The target is the chemotaxis phosphatase CheX from Nocardioidaceae.

Target sequence: MTTTDTHLPVTKDVRDLLVGLLGKDVTLSPIGPLAPGPATPASVALYTDDSLQLRAVIACDLGFSARAAAALALMPPSSADAALEEGALDETLRDNLYEVLNIAASLFNVDDAPHVKLYDLHPAGPPLPPDVRVRTLTLGRREDLAVEIAGYGTGRLSIVLC

Starting minibinder sequence: SNLTEEEKEEKKKQLRKILTFLFKLMMKEGGIKEGKEEKVEDFQKFLNSDNLSDETLEKYFKIATSKLSDSQKKQYQGVFKLLFRMLKQ

Folding the sequences together gives this model.
Amino acid sequence: MTTTDTHLPVTKDVRDLLVGLLGKDVTLSPIGPLAPGPATPASVALYTDDSLQLRAVIACDLGFSARAAAALALMPPSSADAALEEGALDETLRDNLYEVLNIAASLFNVDDAPHVKLYDLHPAGPPLPPDVRVRTLTLGRREDLAVEIAGYGTGRLSIVLC
Amino acid sequence: SNLTEEEKEEKKKQLRKILTFLFKLMMKEGGIKEGKEEKVEDFQKFLNSDNLSDETLEKYFKIATSKLSDSQKKQYQGVFKLLFRMLKQ
């Protein structure tokens, strides 16, 4: 029996996708795992295959969430700064973040891997469901990145295979 | 605040780059290699033209997604249309 696995994207592919999609230079560097919780709000994207099996999650702290969302729509950086001060994303930034994370599914959709799609997005602010939070804390097959988006600022991005 | 004409043109340049990136990404995901450079050049000429119609955009979207499933097409459709709407403004 031949099985297909979801793979961690190489860091260069993550950078290239973000540069291409956001139209801004992006610098990535390794960092410790993002640990979403009450003190650390994060947006969490869930990626499922065609059988609705969860294959990966991407966790974004509020900094990445707001700044990537603003950059996608060419909004001023102050729009993202406002969301950081509020501790939550407004509807426009949530919609834009959804589109960023929707396109990010392509990082997993490589040869010899199951096709995945964005199944759901839990935006930063509201408490995460406990089962979603646990997925973001899972050790092992993960990639944890500090992200600098030129002109917008920094954030944290974690890619966790399930 | 209102953008200057220079700022508007710079924003349009950025939108054309991002739309071109998405066009290439859709073709890459579908494995389209034959005539790829010509298709990209044609799309870029369209984005720089004076006649930015939704009908013509849909034609290019269909070309880029010709080898993709309906689920894969949905992945790109929203952001592609959003950015094009911004380009037309």

All structures and binding effects here are computed, not measured, and may be mistaken.

Q: What does Y76F, in the binder's fourth helix, do?

A: Predicted affinity is much higher, and this candidate becomes the reference, the design to beat. Both rings rest against target I103, so dropping the hydroxyl probably suits that nonpolar neighbour. Binder E29 and Q75 also gain hydrogen bonds to target S106.

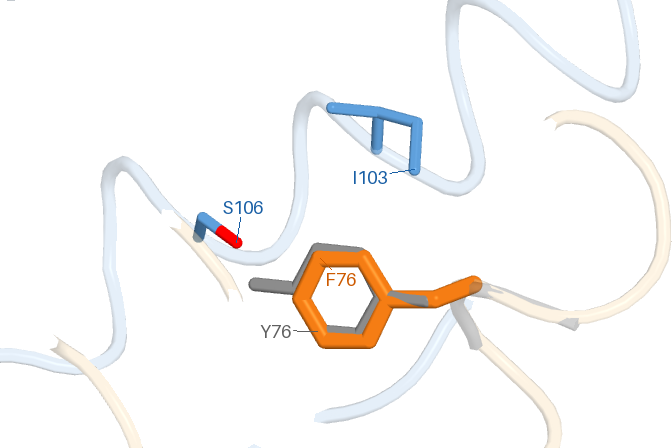
Y76F near target I103 and S106, with the old side chain gray, the new one orange and target residues blue. Here and below, any dashes link polar atoms that lie close in one sampled model; the description keeps to bonds found in a majority of the models.

Q: What about L82K, in the same helix?

A: Predicted affinity hardly moves. Leucine only grazes target L72 and N96, whereas lysine hydrogen-bonds to N96. Binder V79 loses a backbone hydrogen bond to target E99, perhaps offsetting the gain. L82 stays.

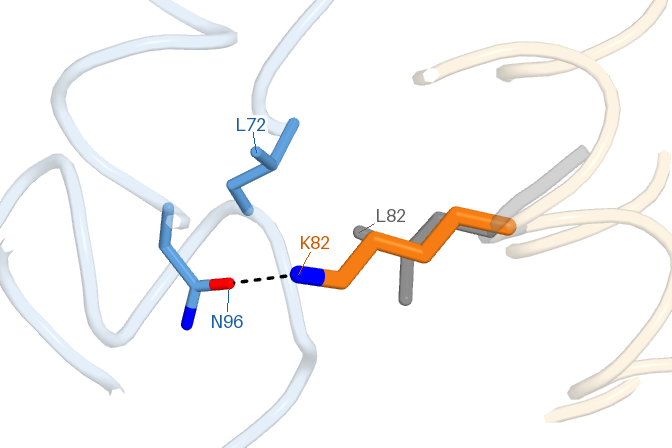
L82K with target L72 and N96.

Q: How does I18R, in the first helix, fare together with L82M?

A: The pair is expected to enhance affinity and joins Y76F in the reference. I18 lies against target L21 and G23. Arginine keeps those contacts, adds L22 and hydrogen-bonds to the backbone of target L21 and L72, as suits a long side chain with a donor tip. Flexible M82 settles against target L72, though binder V79 loses that contact. Neither substitution can be credited alone.

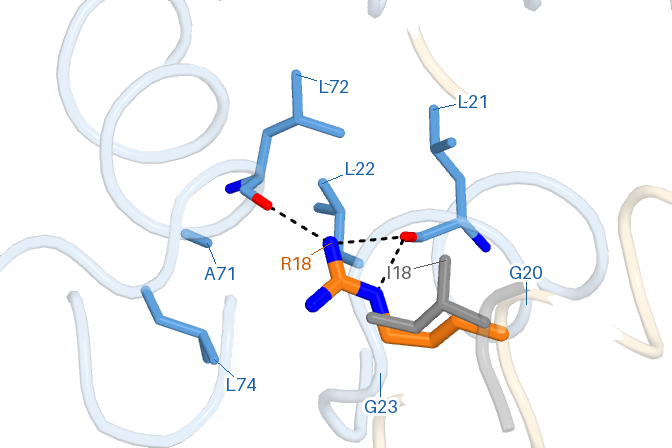
I18R with target L21, L22, G23 and L72.

Q: What follows from E29S, in the first helix?

A: Little change in affinity is expected, and E29 remains. Glutamate packs against target S106 and hydrogen-bonds to it, while the shorter serine scarcely reaches it. That bond seems dispensable.

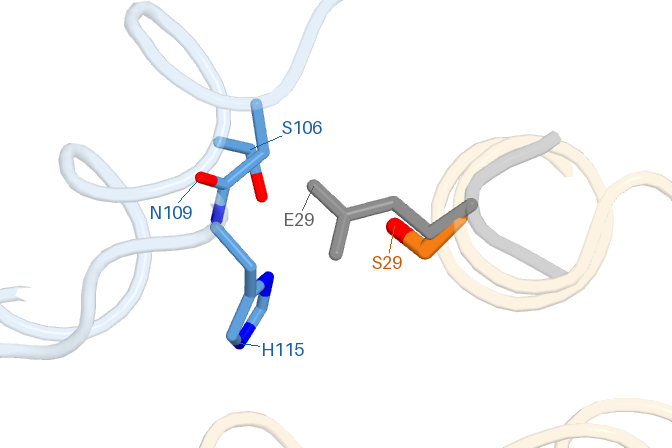
E29S with target S106, N109 and H115.

Q: And K11I, earlier in that helix?

A: Predicted affinity is about level, so K11 stays. Lysine leans on target L74, but the shorter, branched isoleucine only brushes it, making little use of its nonpolar surface.

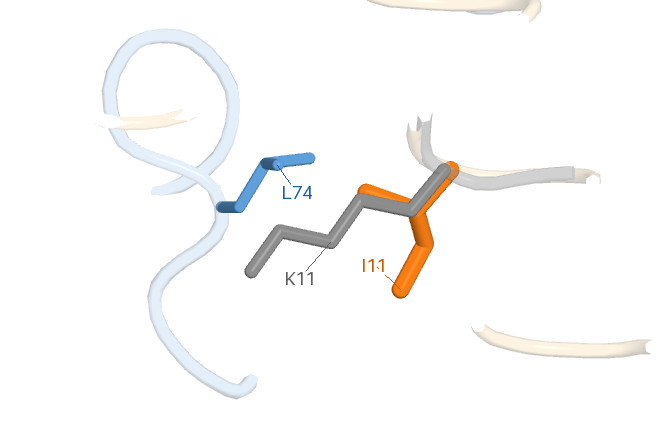
K11I with target L74.

Q: What happens with K74M, in the binder's fourth helix?

A: The candidate matches the reference in predicted affinity and is set aside. Lysine and methionine both merely skim target N102, so the charge probably matters little here.

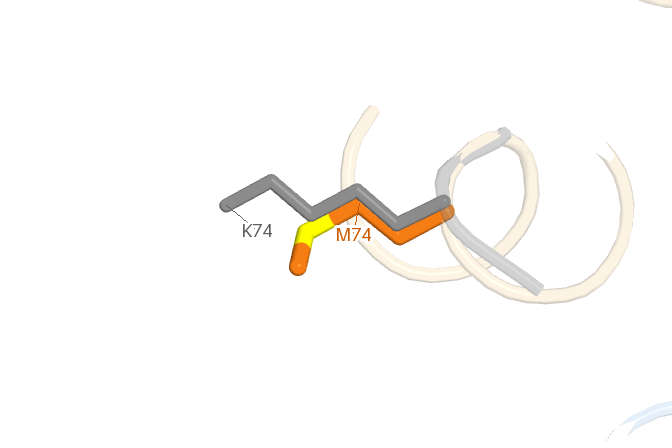
K74M, with no target residue close enough to draw.

Q: What does reversing a charge with K11E do?

A: No real shift in affinity is predicted, and K11 is kept. Glutamate lies against target L74 as lysine does, and that uncharged partner should favor neither charge. Binder Q14 loses its packing and backbone hydrogen bond with target G23 at no evident cost.

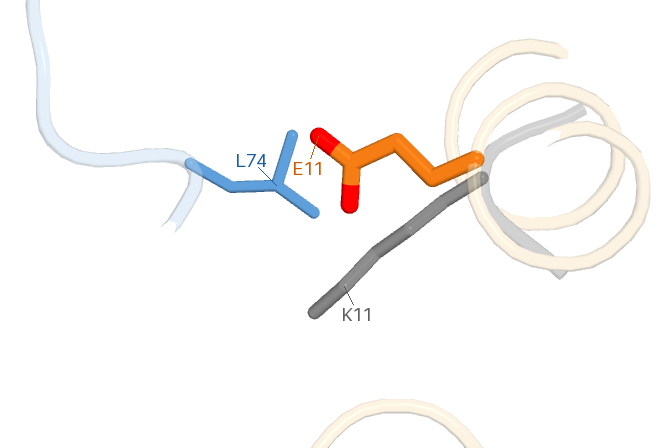
K11E with target L74.

Q: How does Q75R, in the fourth helix, compare?

A: Predicted affinity is similar, so Q75 stays. Like glutamine, arginine hydrogen-bonds to target S106 and the backbone of N102, and it extends to A105 and K117. Binder E29 gains a bond to target N109. Possibly offsetting this, position 75 no longer bonds through its own backbone, and binder Q14 and L15 lose target G23 and L74, respectively.

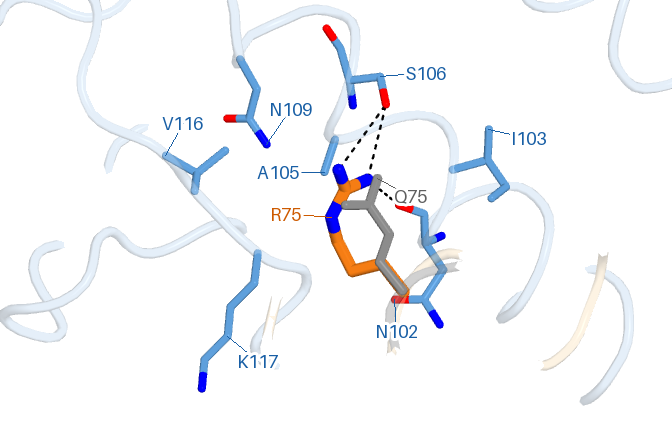
Q75R with target N102, A105, S106 and K117.

Q: What is the effect of F21D, in the binder's first helix?

A: It is expected to reduce affinity sharply and is dropped. The phenyl ring covers target L17, G20 and L21, while aspartate hardly reaches G20. Binder R18 also loses its packing against target L21. A short, charged group is probably a poor cover for this nonpolar patch.

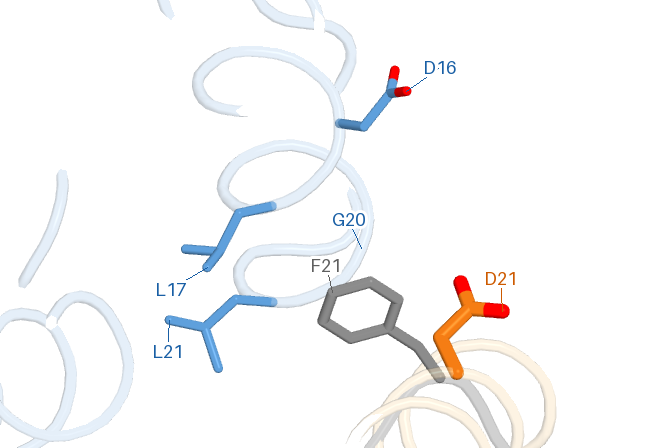
F21D with target L17, G20 and L21.

Q: What about F21Q?

A: Predicted affinity is far lower, so F21 stays. Glutamine meets target G20 but neither leucine, and binder R18 again stops packing on target L21. A new bond from binder E29 to target N109 does not compensate. Charge alone therefore seems not to explain the aspartate result.

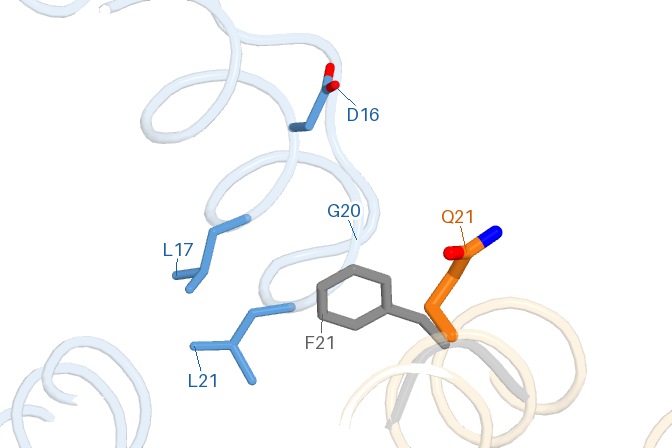
F21Q with target L17, G20 and L21.

Q: What comes of L25F in the first helix with S71D in the fourth?

A: Affinity is expected to stay much the same, and neither is adopted. The larger F25 keeps leucine's contact with target S106 and adds L17. D71 forms a salt bridge with target K117, which serine only grazes. Possibly cancelling these gains, binder R18 and F21 stop packing on target L21, and E29 on target S106.

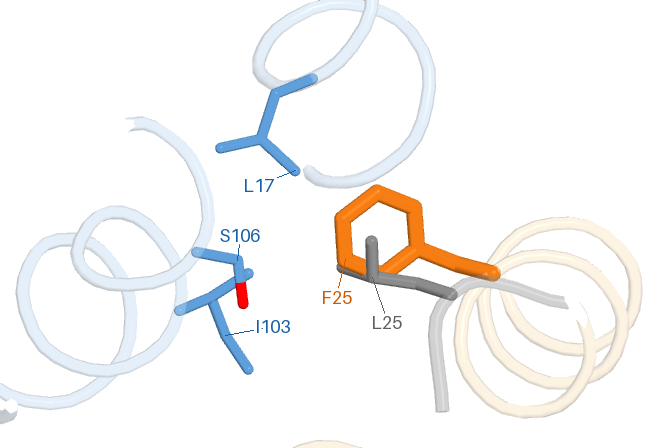
L25F with target L17, I103 and S106.

Q: How does Q75R fare alongside L83F, also in the fourth helix?

A: The pair leaves predicted affinity essentially unchanged and is not kept. R75 again reaches target A105 and K117. L83 barely meets target L72, whereas the bulkier F83 packs against both L72 and L21. Binder R18 gains hydrogen bonds to the backbone of target L22 and A71 but loses G23. The contacts do not explain why the additions bring no benefit.

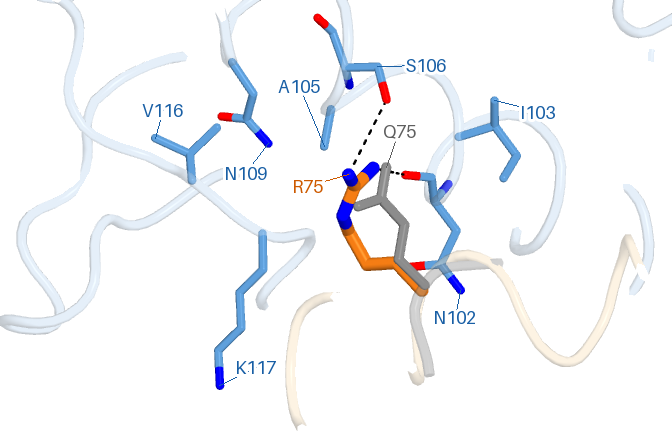
Q75R with target N102, A105, S106 and K117.

Q: What do L15I and F21I, both in the first helix, do?

A: Predicted affinity falls steeply, and the reference stands. I15 touches target L74 just as leucine does. I21 holds only target G20, losing L17 and L21, and binder R18 stops packing on target L21. Position 21 is the likelier cause, though it is not isolated here, hinting that nonpolar character alone is insufficient.

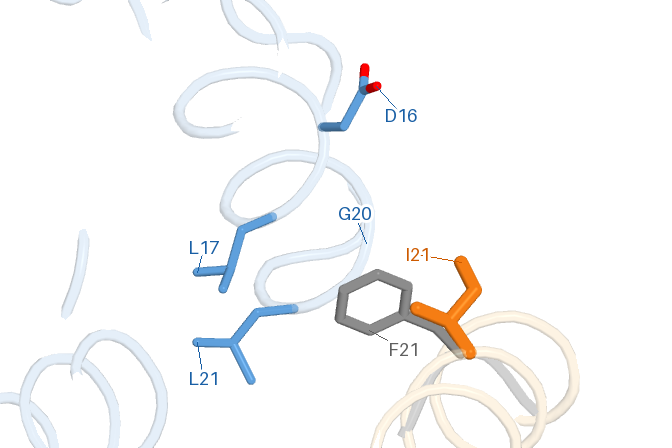
F21I with target L17, G20 and L21.

Q: What is the outcome of Q75F?

A: A large reduction in affinity is expected, so Q75 is retained. The ring packs against target N102 and K117, but the hydrogen bonds to N102 and S106 vanish. Binder Q14 also loses target G23, and R18 its packing on target L21. Since arginine is tolerated, this site probably needs a hydrogen-bonding side chain.

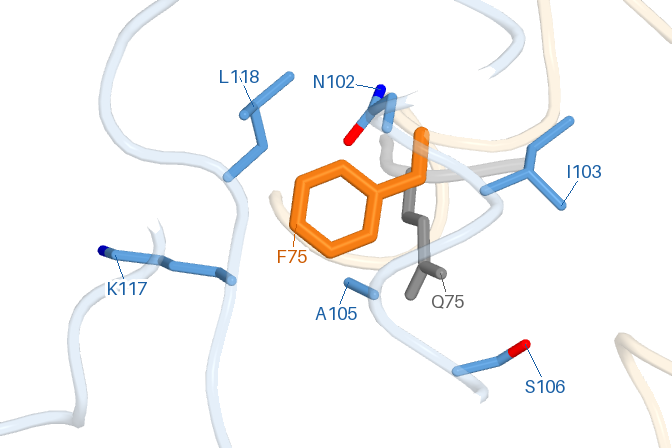
Q75F with target N102, S106 and K117.

Q: And F21T?

A: Predicted affinity is lower, and the candidate is dropped. Small threonine touches target G20 but neither leucine, probably leaving the patch poorly covered. Binder R18 and K11 stop packing on target L21 and L74, respectively. The contacts do not show why the penalty is milder than with aspartate or glutamine.

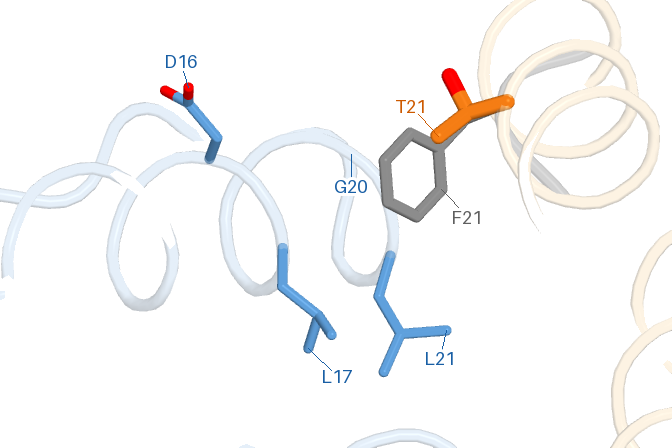
F21T with target L17, G20 and L21.

Q: What does R18Y do in the first helix?

A: This substitution is expected to reduce affinity greatly, so R18 stays. Tyrosine bonds to the backbone of target L22 and lies against L22, G23 and L74. It gives up arginine's packing on target L21 and bonds to the L21 and L72 backbone, while binder Q14 loses target G23. A rigid ring with a hydroxyl seems unable to bridge those segments as arginine does.

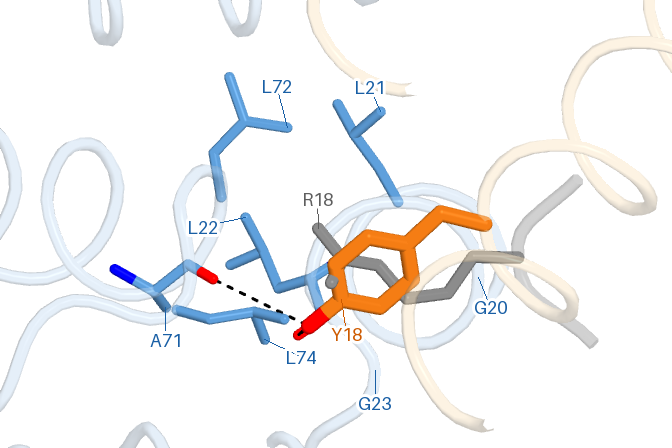
R18Y with target L21, L22, G23, L72 and L74.

Q: How does F21Y combine with L83I?

A: Predicted affinity is close to that of the reference, which is kept. I83 grazes target L21 instead of L72. Y21 packs only against target G20, and binder Q14 and L15 lose target G23 and L74, respectively. Other replacements limited to G20 fare worse, so the contacts do not explain this tolerance. The aromatic ring itself may matter, although I83 could contribute.

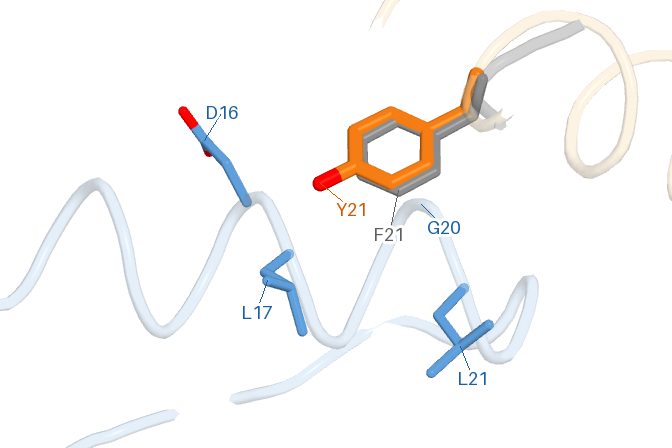
F21Y with target L17, G20 and L21.

The best design carries Y76F, I18R and L82M. Its predicted affinity is far higher than that of the starting binder, and its interface is modelled with confidence.

Final sequence: SNLTEEEKEEKKKQLRKRLTFLFKLMMKEGGIKEGKEEKVEDFQKFLNSDNLSDETLEKYFKIATSKLSDSQKKQFQGVFKMLFRMLKQ

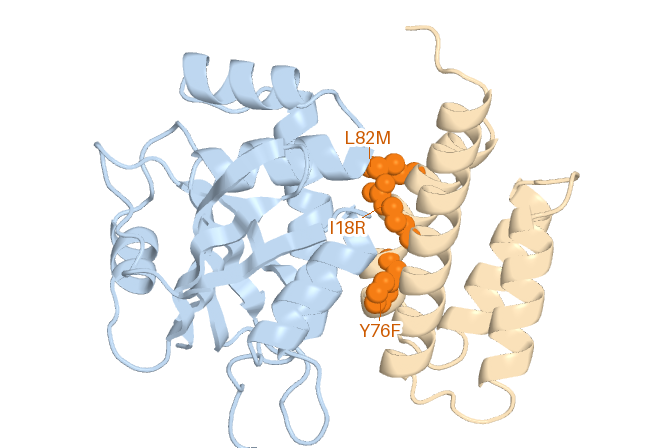
The final complex, with the target pale blue, the binder pale orange and side chains that differ from the start as orange spheres.

Against CheX, the predictions favor a binder whose first and fourth helices combine nonpolar packing with hydrogen bonds to the target backbone. They favor an aromatic ring at binder position 21, over target L17, G20 and L21, and phenylalanine over tyrosine at 76, against target I103. Arginine suits position 18, linking the backbone of target L21 and L72, and arrives with methionine at 82, whose separate value is unknown. Position 75 does best with glutamine or arginine, bonding to target N102 and S106.

Binder positions 11, 29 and 74 tolerate the substitutions tried, and extra contacts from 25, 71 and 83 bring no predicted gain in the combinations tested. The predictions argue against non-aromatic side chains at 21, tyrosine at 18 and phenylalanine at 75.